Target, a HIT domain-containing protein from Mesangiospermae (possibly one domain of it): MFWLQVLAFRDINPQAPTHILIIPKVKDGLTGLSKAEERHVEILGYLLYVAKVIAKQEGLEDGYRVVINDGPSGCQSVYHIHVHLLGGRQMNWPPG

Starting design, a 64-residue minibinder: GEEEEEEEEARAAAEFLREELKNGIVSKEFLEDLIAILKDKFKGGESSAYAKRLIKEIEEILAQ

Computed backbone of the complex, before any changes:
């Protein structure tokens, strides 16, 4: 049930010591965050919830960053929404 | 070592994906998108043993 709607994978060119990709199994027209409709509120919330659960499993007690790239300026190149969980080091501000 | 653990983890993930595909829970489209996402990050660096193995396993699933 917890993993019924989404899957998580380690990124292969990690931008942080912990870099996890979280991806919904069914696209349902959700090619990016900017294409979200009200019916997607539940899966978007679930994606964020799974990120929090994984962050605990990975020992990220000091904090982490969650990123969704959207559109060309957001560096999105695959139009199936996916969430990046980054942690295990000090994250920089500002992003990017 | 660490590389062997990553490859074992990737094979387990691929086995899970094969069952999800067989049972209609995920689609070939999802697997194609997943490969694209995994490959997207690799142009500037070396792929990990996990990702290299996972991509290979998924490509094999799609070829069937």
């Amino acid at each position: 049930m917890f993993w019924l709607q989404v899957l998580a994978f380690r990124d292969i060119n990690p931008q942080a010591p912990t870099h996890i990709l979280i991806i919904p199994k069914v696209k349902d027209g959700l090619t990016g965050l900017s294409k979200a409709e009200e019916r997607h509120v539940e899966i978007l919330g679930y994606l964020l919830y799974v990120a929090k659960v994984i962050a605990k499993q990975e020992g990220l007690e000091d904090g982490y960053r969650v990123v969704i790239n959207d559109g060309p300026s957001g560096c999105q190149s695959v139009y199936h929404i996916h969430v990046h969980l980054l942690g295990g080091r000090q994250m920089n501000w500002p992003p990017g | 070592g660490e590389e062997e653990e990553e490859e074992e983890e990737a094979r387990a993930a691929a086995e899970f994906l094969r069952e999800e595909l067989k049972n209609g829970i995920v689609s070939k489209e999802f697997l194609e998108d997943l490969i694209a996402i995994l490959k997207d990050k690799f142009k500037g660096g070396e792929s990990s043993a996990y990702a290299k193995r996972l991509i290979k396993e998924i490509e094999e699933i799609l070829a069937q």

The site centred on the target's strand residues L7, F9, L21 and I23, bordered by loops carrying D11, I12, N13, K25, K27, S77, V78, H80 and H82. The binder's second helix supplied much of the interface, flanked by the first and third.

All structures and outcomes described here are computational predictions, untested by experiment. Each step mutated the parent, the best binder so far, and mutations were carried forward only where stated.

## Step 1: positions 25 and 30

Mutating I to Y at position 25 and F to Q at position 30 lowered predicted affinity. In the parent, loop residue I25 grazed target K25, while F30 in helix 2 lay against target L7, I23, K25 and H80. Losing that ring plausibly hurt, but the mutant could not be placed reliably, and neither mutation was tested alone.

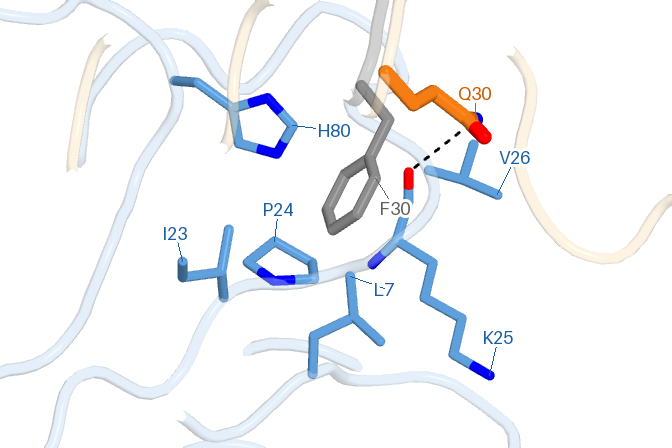
F to Q at position 30 (old side chain gray, new orange), with target L7, I23, P24, K25, V26 and H80 in blue. Each close-up shows one of several predicted models, with close polar atoms joined by dashes; the text follows the consensus of the predictions, so the two can differ.

## Step 2: positions 29 and 51

With E to Y at position 29 and A to L at position 51, predicted affinity was essentially unchanged. Tyrosine gave up helix 2's E29 salt bridge to target K27, while position 51 in helix 3 shifted from target I12 to D11. New contacts, including binder E6 with target I12, may have offset this and further losses at target F9 and R10.

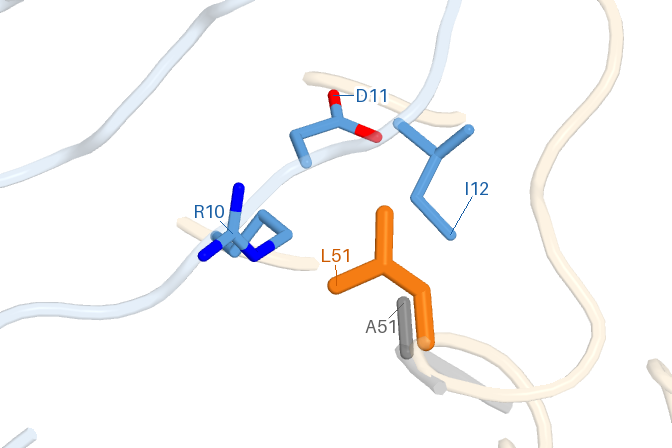
A to L at position 51, with target R10, D11 and I12.

## Step 3: position 13

Changing A to M at position 13 made the design more likely to bind, by the model, and it became the parent. Alanine in helix 1 had made no consistent contact, whereas methionine reached target L7. Its longer nonpolar chain probably covered more hydrophobic surface, although binder L17 and S48 lost their respective contacts with target F9 and I12.

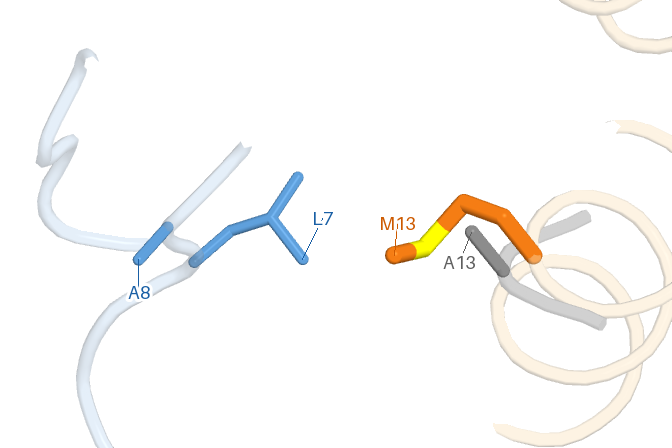
A to M at position 13, with target L7 and A8.

## Step 4: positions 41 and 50

After K to R at position 41 and Y to F at position 50, the design was expected to be a much stronger binder, and both were kept. K41 in helix 2 had hydrogen-bonded through its backbone to target N13. Arginine preserved that bond and added a salt bridge to target D11, a hydrogen bond to the N13 backbone, and packing against D11, I12 and L21. Its flat, charged guanidinium group suits such simultaneous interactions. In helix 3, Y50 had skimmed target F9, whereas F50 rested on I12. This step alone could not apportion the gain.

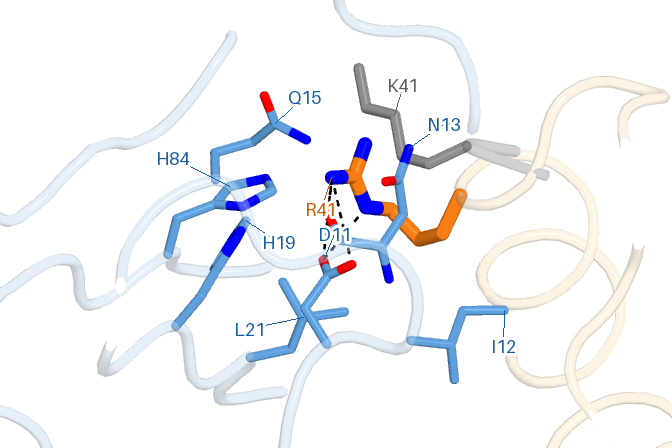
K to R at position 41, with target residues including D11, I12, N13 and L21.

## Step 5: positions 37 and 41

Combining I to R at position 37 with R to V at position 41 had a strongly negative predicted effect. No dependable complex emerged. Binder I37 had nestled against target I23, V78 and H82, a setting probably unsuited to a charge, and valine could not reproduce R41's salt bridge to target D11.

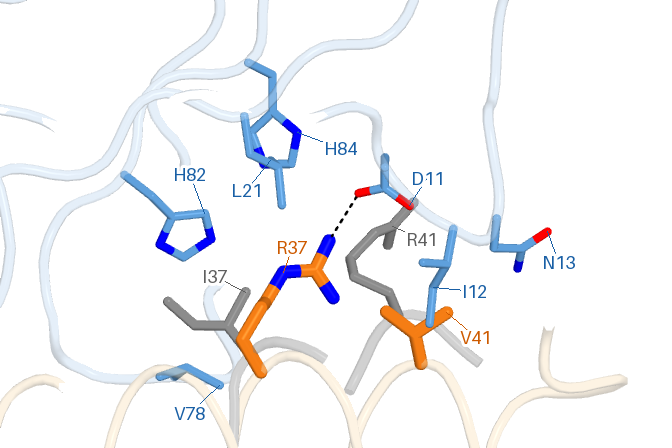
I to R at position 37 and R to V at position 41, with target residues including D11, V78 and H82.

## Step 6: positions 42 and 51

Mutating F to L at position 42 and A to G at position 51 raised predicted affinity, giving a new parent. Leucine in helix 2 kept phenylalanine's contact with target I12, while glycine largely surrendered alanine's. Binder L38 also gained contact with I12, so the smaller residues may have let the helices settle around it.

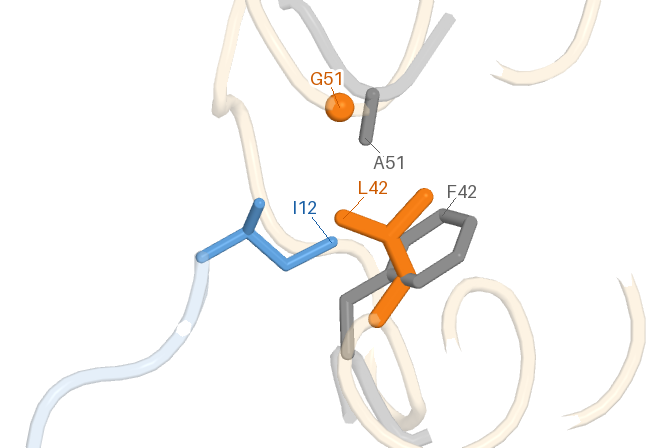
F to L at position 42 and A to G at position 51, with target I12.

## Step 7: position 41

With R to G at position 41, the design was far less likely to bind, by the model. The bond from the binder backbone to target N13 survived, but the salt bridge to D11, the second bond to N13 and the packing against D11 and I12 disappeared. The position's value therefore appeared to lie in its side chain.

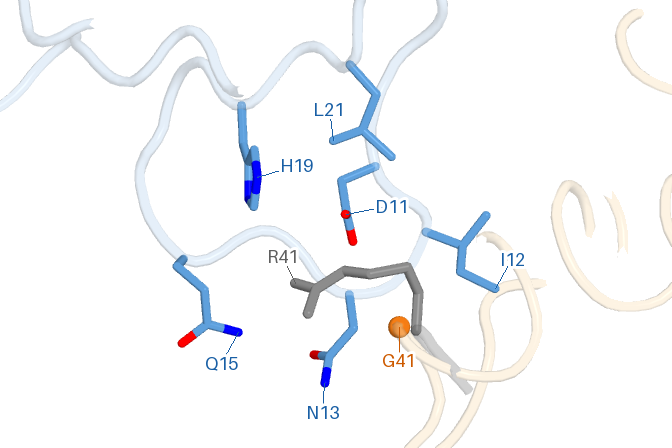
R to G at position 41, with target residues including D11, I12 and N13.

## Step 8: position 41

Changing R to N at position 41 gave much lower predicted affinity. Asparagine touched and hydrogen-bonded to target D11, but lacked the salt bridge, the I12 contact and the second bond to N13. A short, neutral amide apparently could not replace arginine's reach and charge.

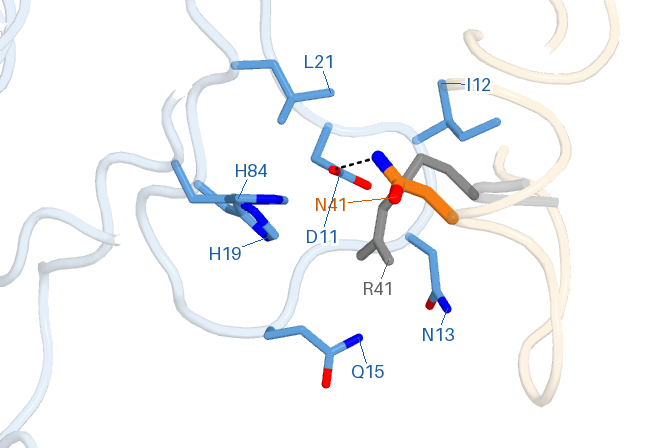
R to N at position 41, with target residues including D11, I12 and N13.

## Step 9: positions 34 and 42

The predicted effect of L to V at position 34 with L to F at position 42 was negative. L34 in helix 2 had spanned target L7 and F9, but the shorter valine reached only F9. Position 42 still met target I12, although binder F50 no longer did. Either mutation could have been responsible.

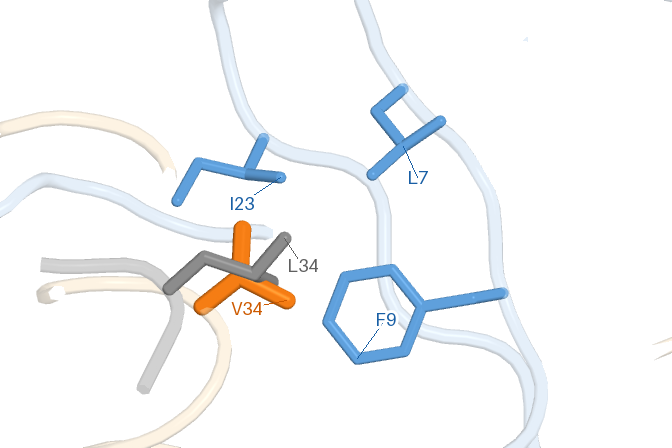
L to V at position 34, with target L7, F9 and I23.

## Step 10: position 16

Mutating F to L at position 16 left predicted affinity about the same. The helix 1 phenylalanine had leaned on target F2, which leucine only brushed, suggesting that this aromatic contact contributed little.

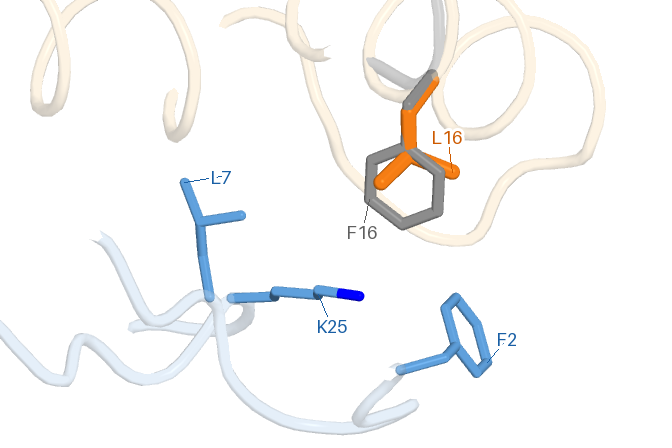
F to L at position 16, with target F2, L7 and K25.

## Step 11: position 34

With L to A at position 34, the design was expected to be a much weaker binder. Alanine lost target L7 and scarcely reached F9, probably leaving the hydrophobic strand surface poorly covered. A new salt bridge between binder E9 and target R10 did not make up the difference.

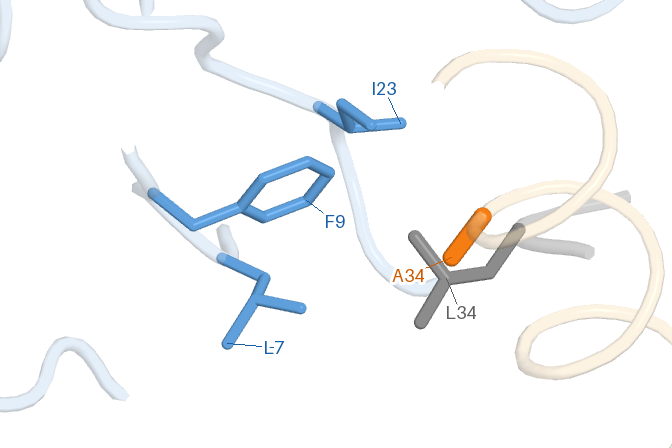
L to A at position 34, with target L7, F9 and I23.

## Step 12: position 46

The predicted effect of E to D at position 46 was neutral. Neither acidic residue in this binder loop engaged the target consistently, so shortening the side chain presumably disturbed little.

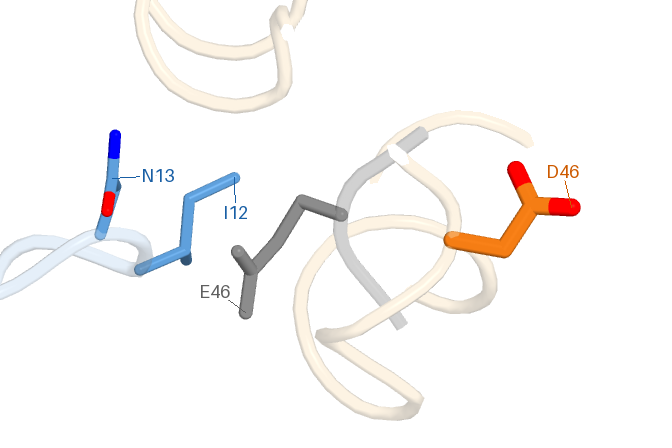
E to D at position 46, with target I12 and N13.

## Step 13: positions 17 and 30

Together, L to E at position 17 and F to Y at position 30 lowered predicted affinity. Glutamate in helix 1 kept little of leucine's contact with target L7. Tyrosine retained target L7 and K25 but lost I23 and H80. Both introduced polar groups near hydrophobic surface, a plausible cost in either case.

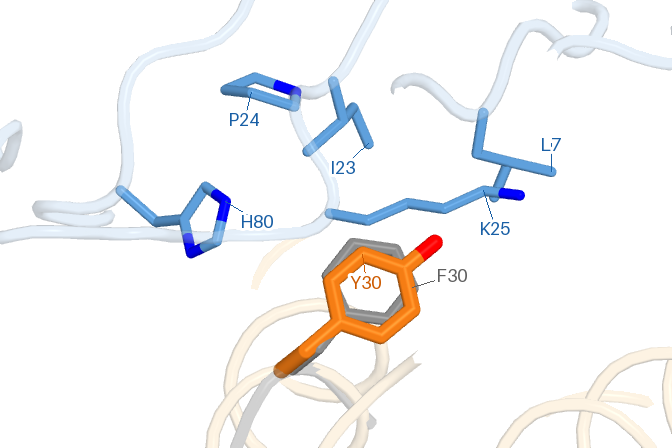
F to Y at position 30, with target L7, I23, P24, K25 and H80.

## Step 14: position 33

Changing D to Y at position 33 made binding less likely, by the model. The helix 2 aspartate had formed a salt bridge with target K27 and a hydrogen bond with H80. Tyrosine touched both and hydrogen-bonded to K27, but that lysine lost its salt bridges to binder positions 33 and 29. Charge pairing seemed more useful here than bulk.

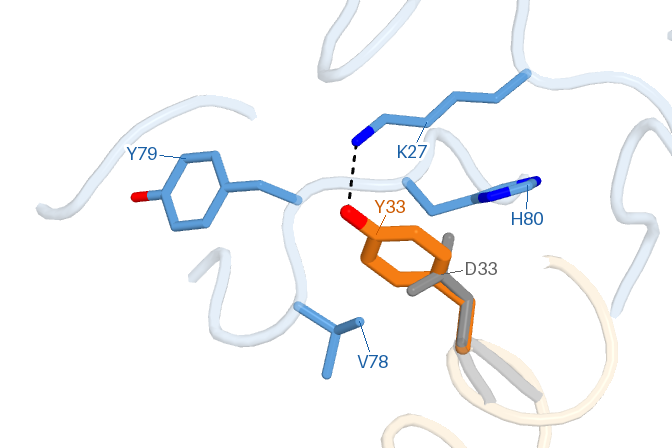
D to Y at position 33, with target K27, V78, Y79 and H80.

## Step 15: positions 46 and 53

After E to P at position 46 and R to E at position 53, predicted affinity was similar to the parent's. Proline brought the binder loop into only marginal contact with target N13, and position 53 in helix 3 had no lasting partner on the target with either charge.

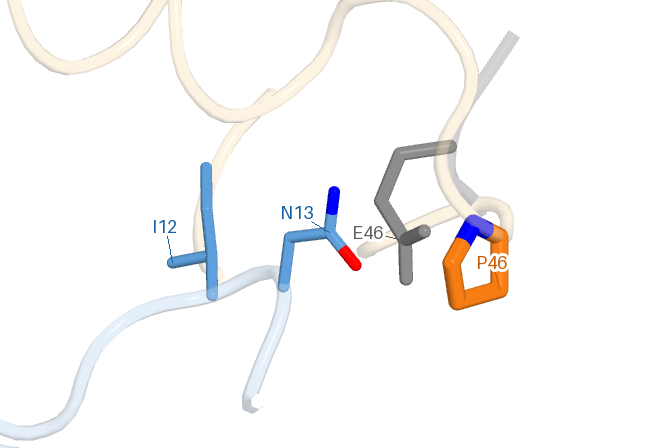
E to P at position 46, with target I12 and N13.

## Step 16: positions 45 and 46

Pairing G to A at position 45 with E to P at position 46 had a positive predicted effect, and both were retained. Unlike glycine, alanine sat against target N13, while position 46 remained without a stable contact. Since proline had brought no gain in step 15, the added methyl group was the likelier contributor, although the pair may have stiffened the loop together.

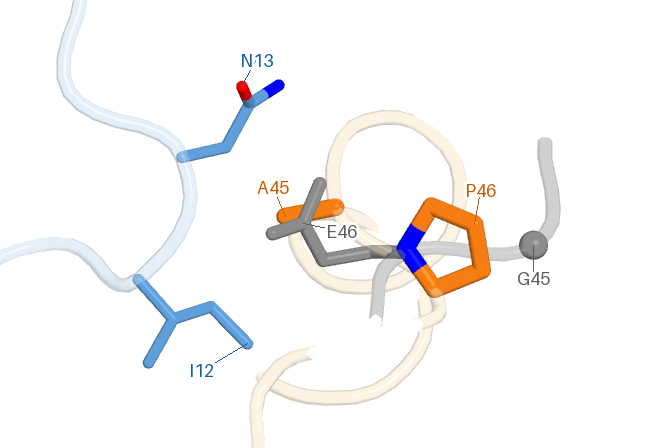
G to A at position 45 and E to P at position 46, with target I12 and N13 and the old binder superimposed on the new pose.

## Step 17: position 50

Reverting F to Y at position 50 left the design about as likely to bind, by the model. Both rings contacted target I12. Tolerance of the hydroxyl suggested that arginine had supplied most of the gain in step 4.

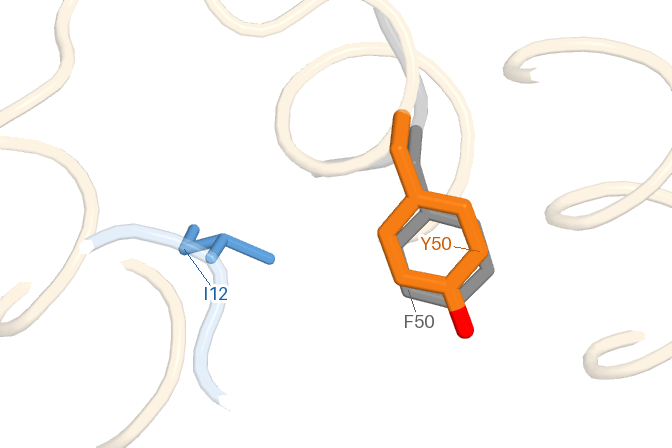
F to Y at position 50, with target I12.

## Step 18: positions 1 and 59

Mutating G to S at position 1 and E to R at position 59 had no appreciable predicted effect. These positions, at the binder's N terminus and in helix 3, made no persistent target contact before or after.

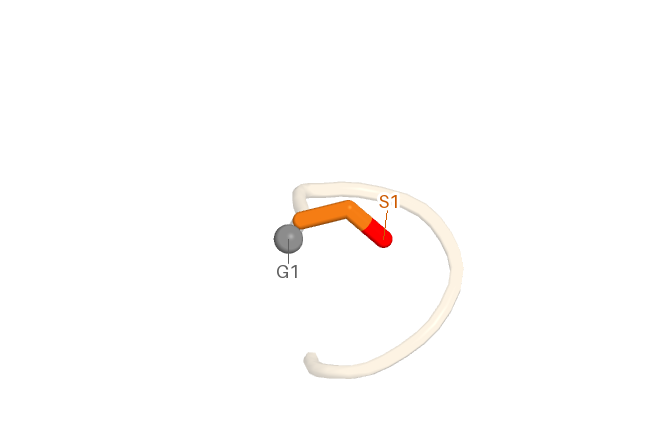
G to S at position 1, with no target residue near enough to show.

## Step 19: position 40

With D to N at position 40, predicted affinity stayed roughly level. The helix 2 aspartate had hydrogen-bonded to target S77, which asparagine merely grazed. That bond seemed dispensable, perhaps because water competed for it.

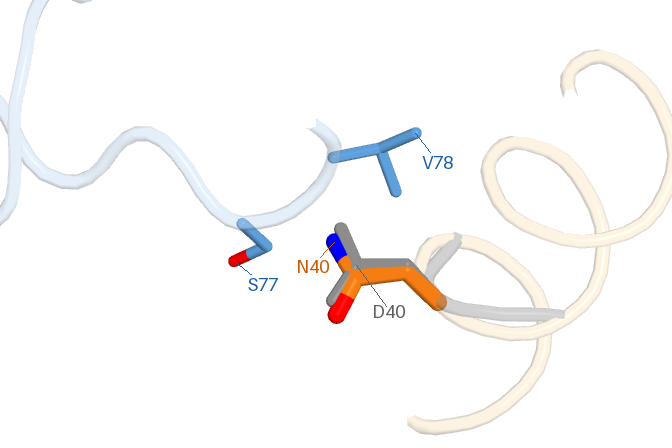
D to N at position 40, with target S77 and V78.

## The final design and the site's preferences

The best design arose at step 16 and was expected to be a much stronger binder than the starting sequence. It had acquired M13, R41, L42, A45, P46, F50 and G51.

Final sequence: GEEEEEEEEARAMAEFLREELKNGIVSKEFLEDLIAILKDRLKGAPSSAFGKRLIKEIEEILAQ

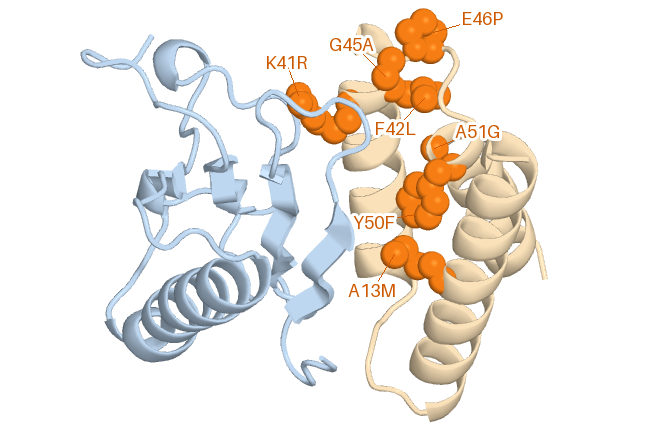
The final complex, with the target pale blue, the binder pale orange and side chains differing from the start as orange spheres.

The predictions favored a hydrophobic face on binder helix 2: F30 against target L7, I23, K25 and H80, L34 across L7 and F9, and I37 against I23, V78 and H82. The evidence was clearest for position 34, since the other two changed only alongside further mutations. Methionine at binder position 13, finally resting on target F9, extended this surface.

Around it, the model favored arginine at binder position 41, engaging target D11, I12 and N13, and aspartate at position 33, pairing with target K27 and H80. Binder L42 with G51, and A45 with P46, helped as pairs near target I12 and N13. Binder positions 16, 40, 46 and 50 tolerated conservative replacements. The predictions argued against shrinking binder L34, replacing R41 with shorter neutral residues, exchanging D33's charge for bulk and, less certainly, adding polar groups at positions 17, 30 or 37.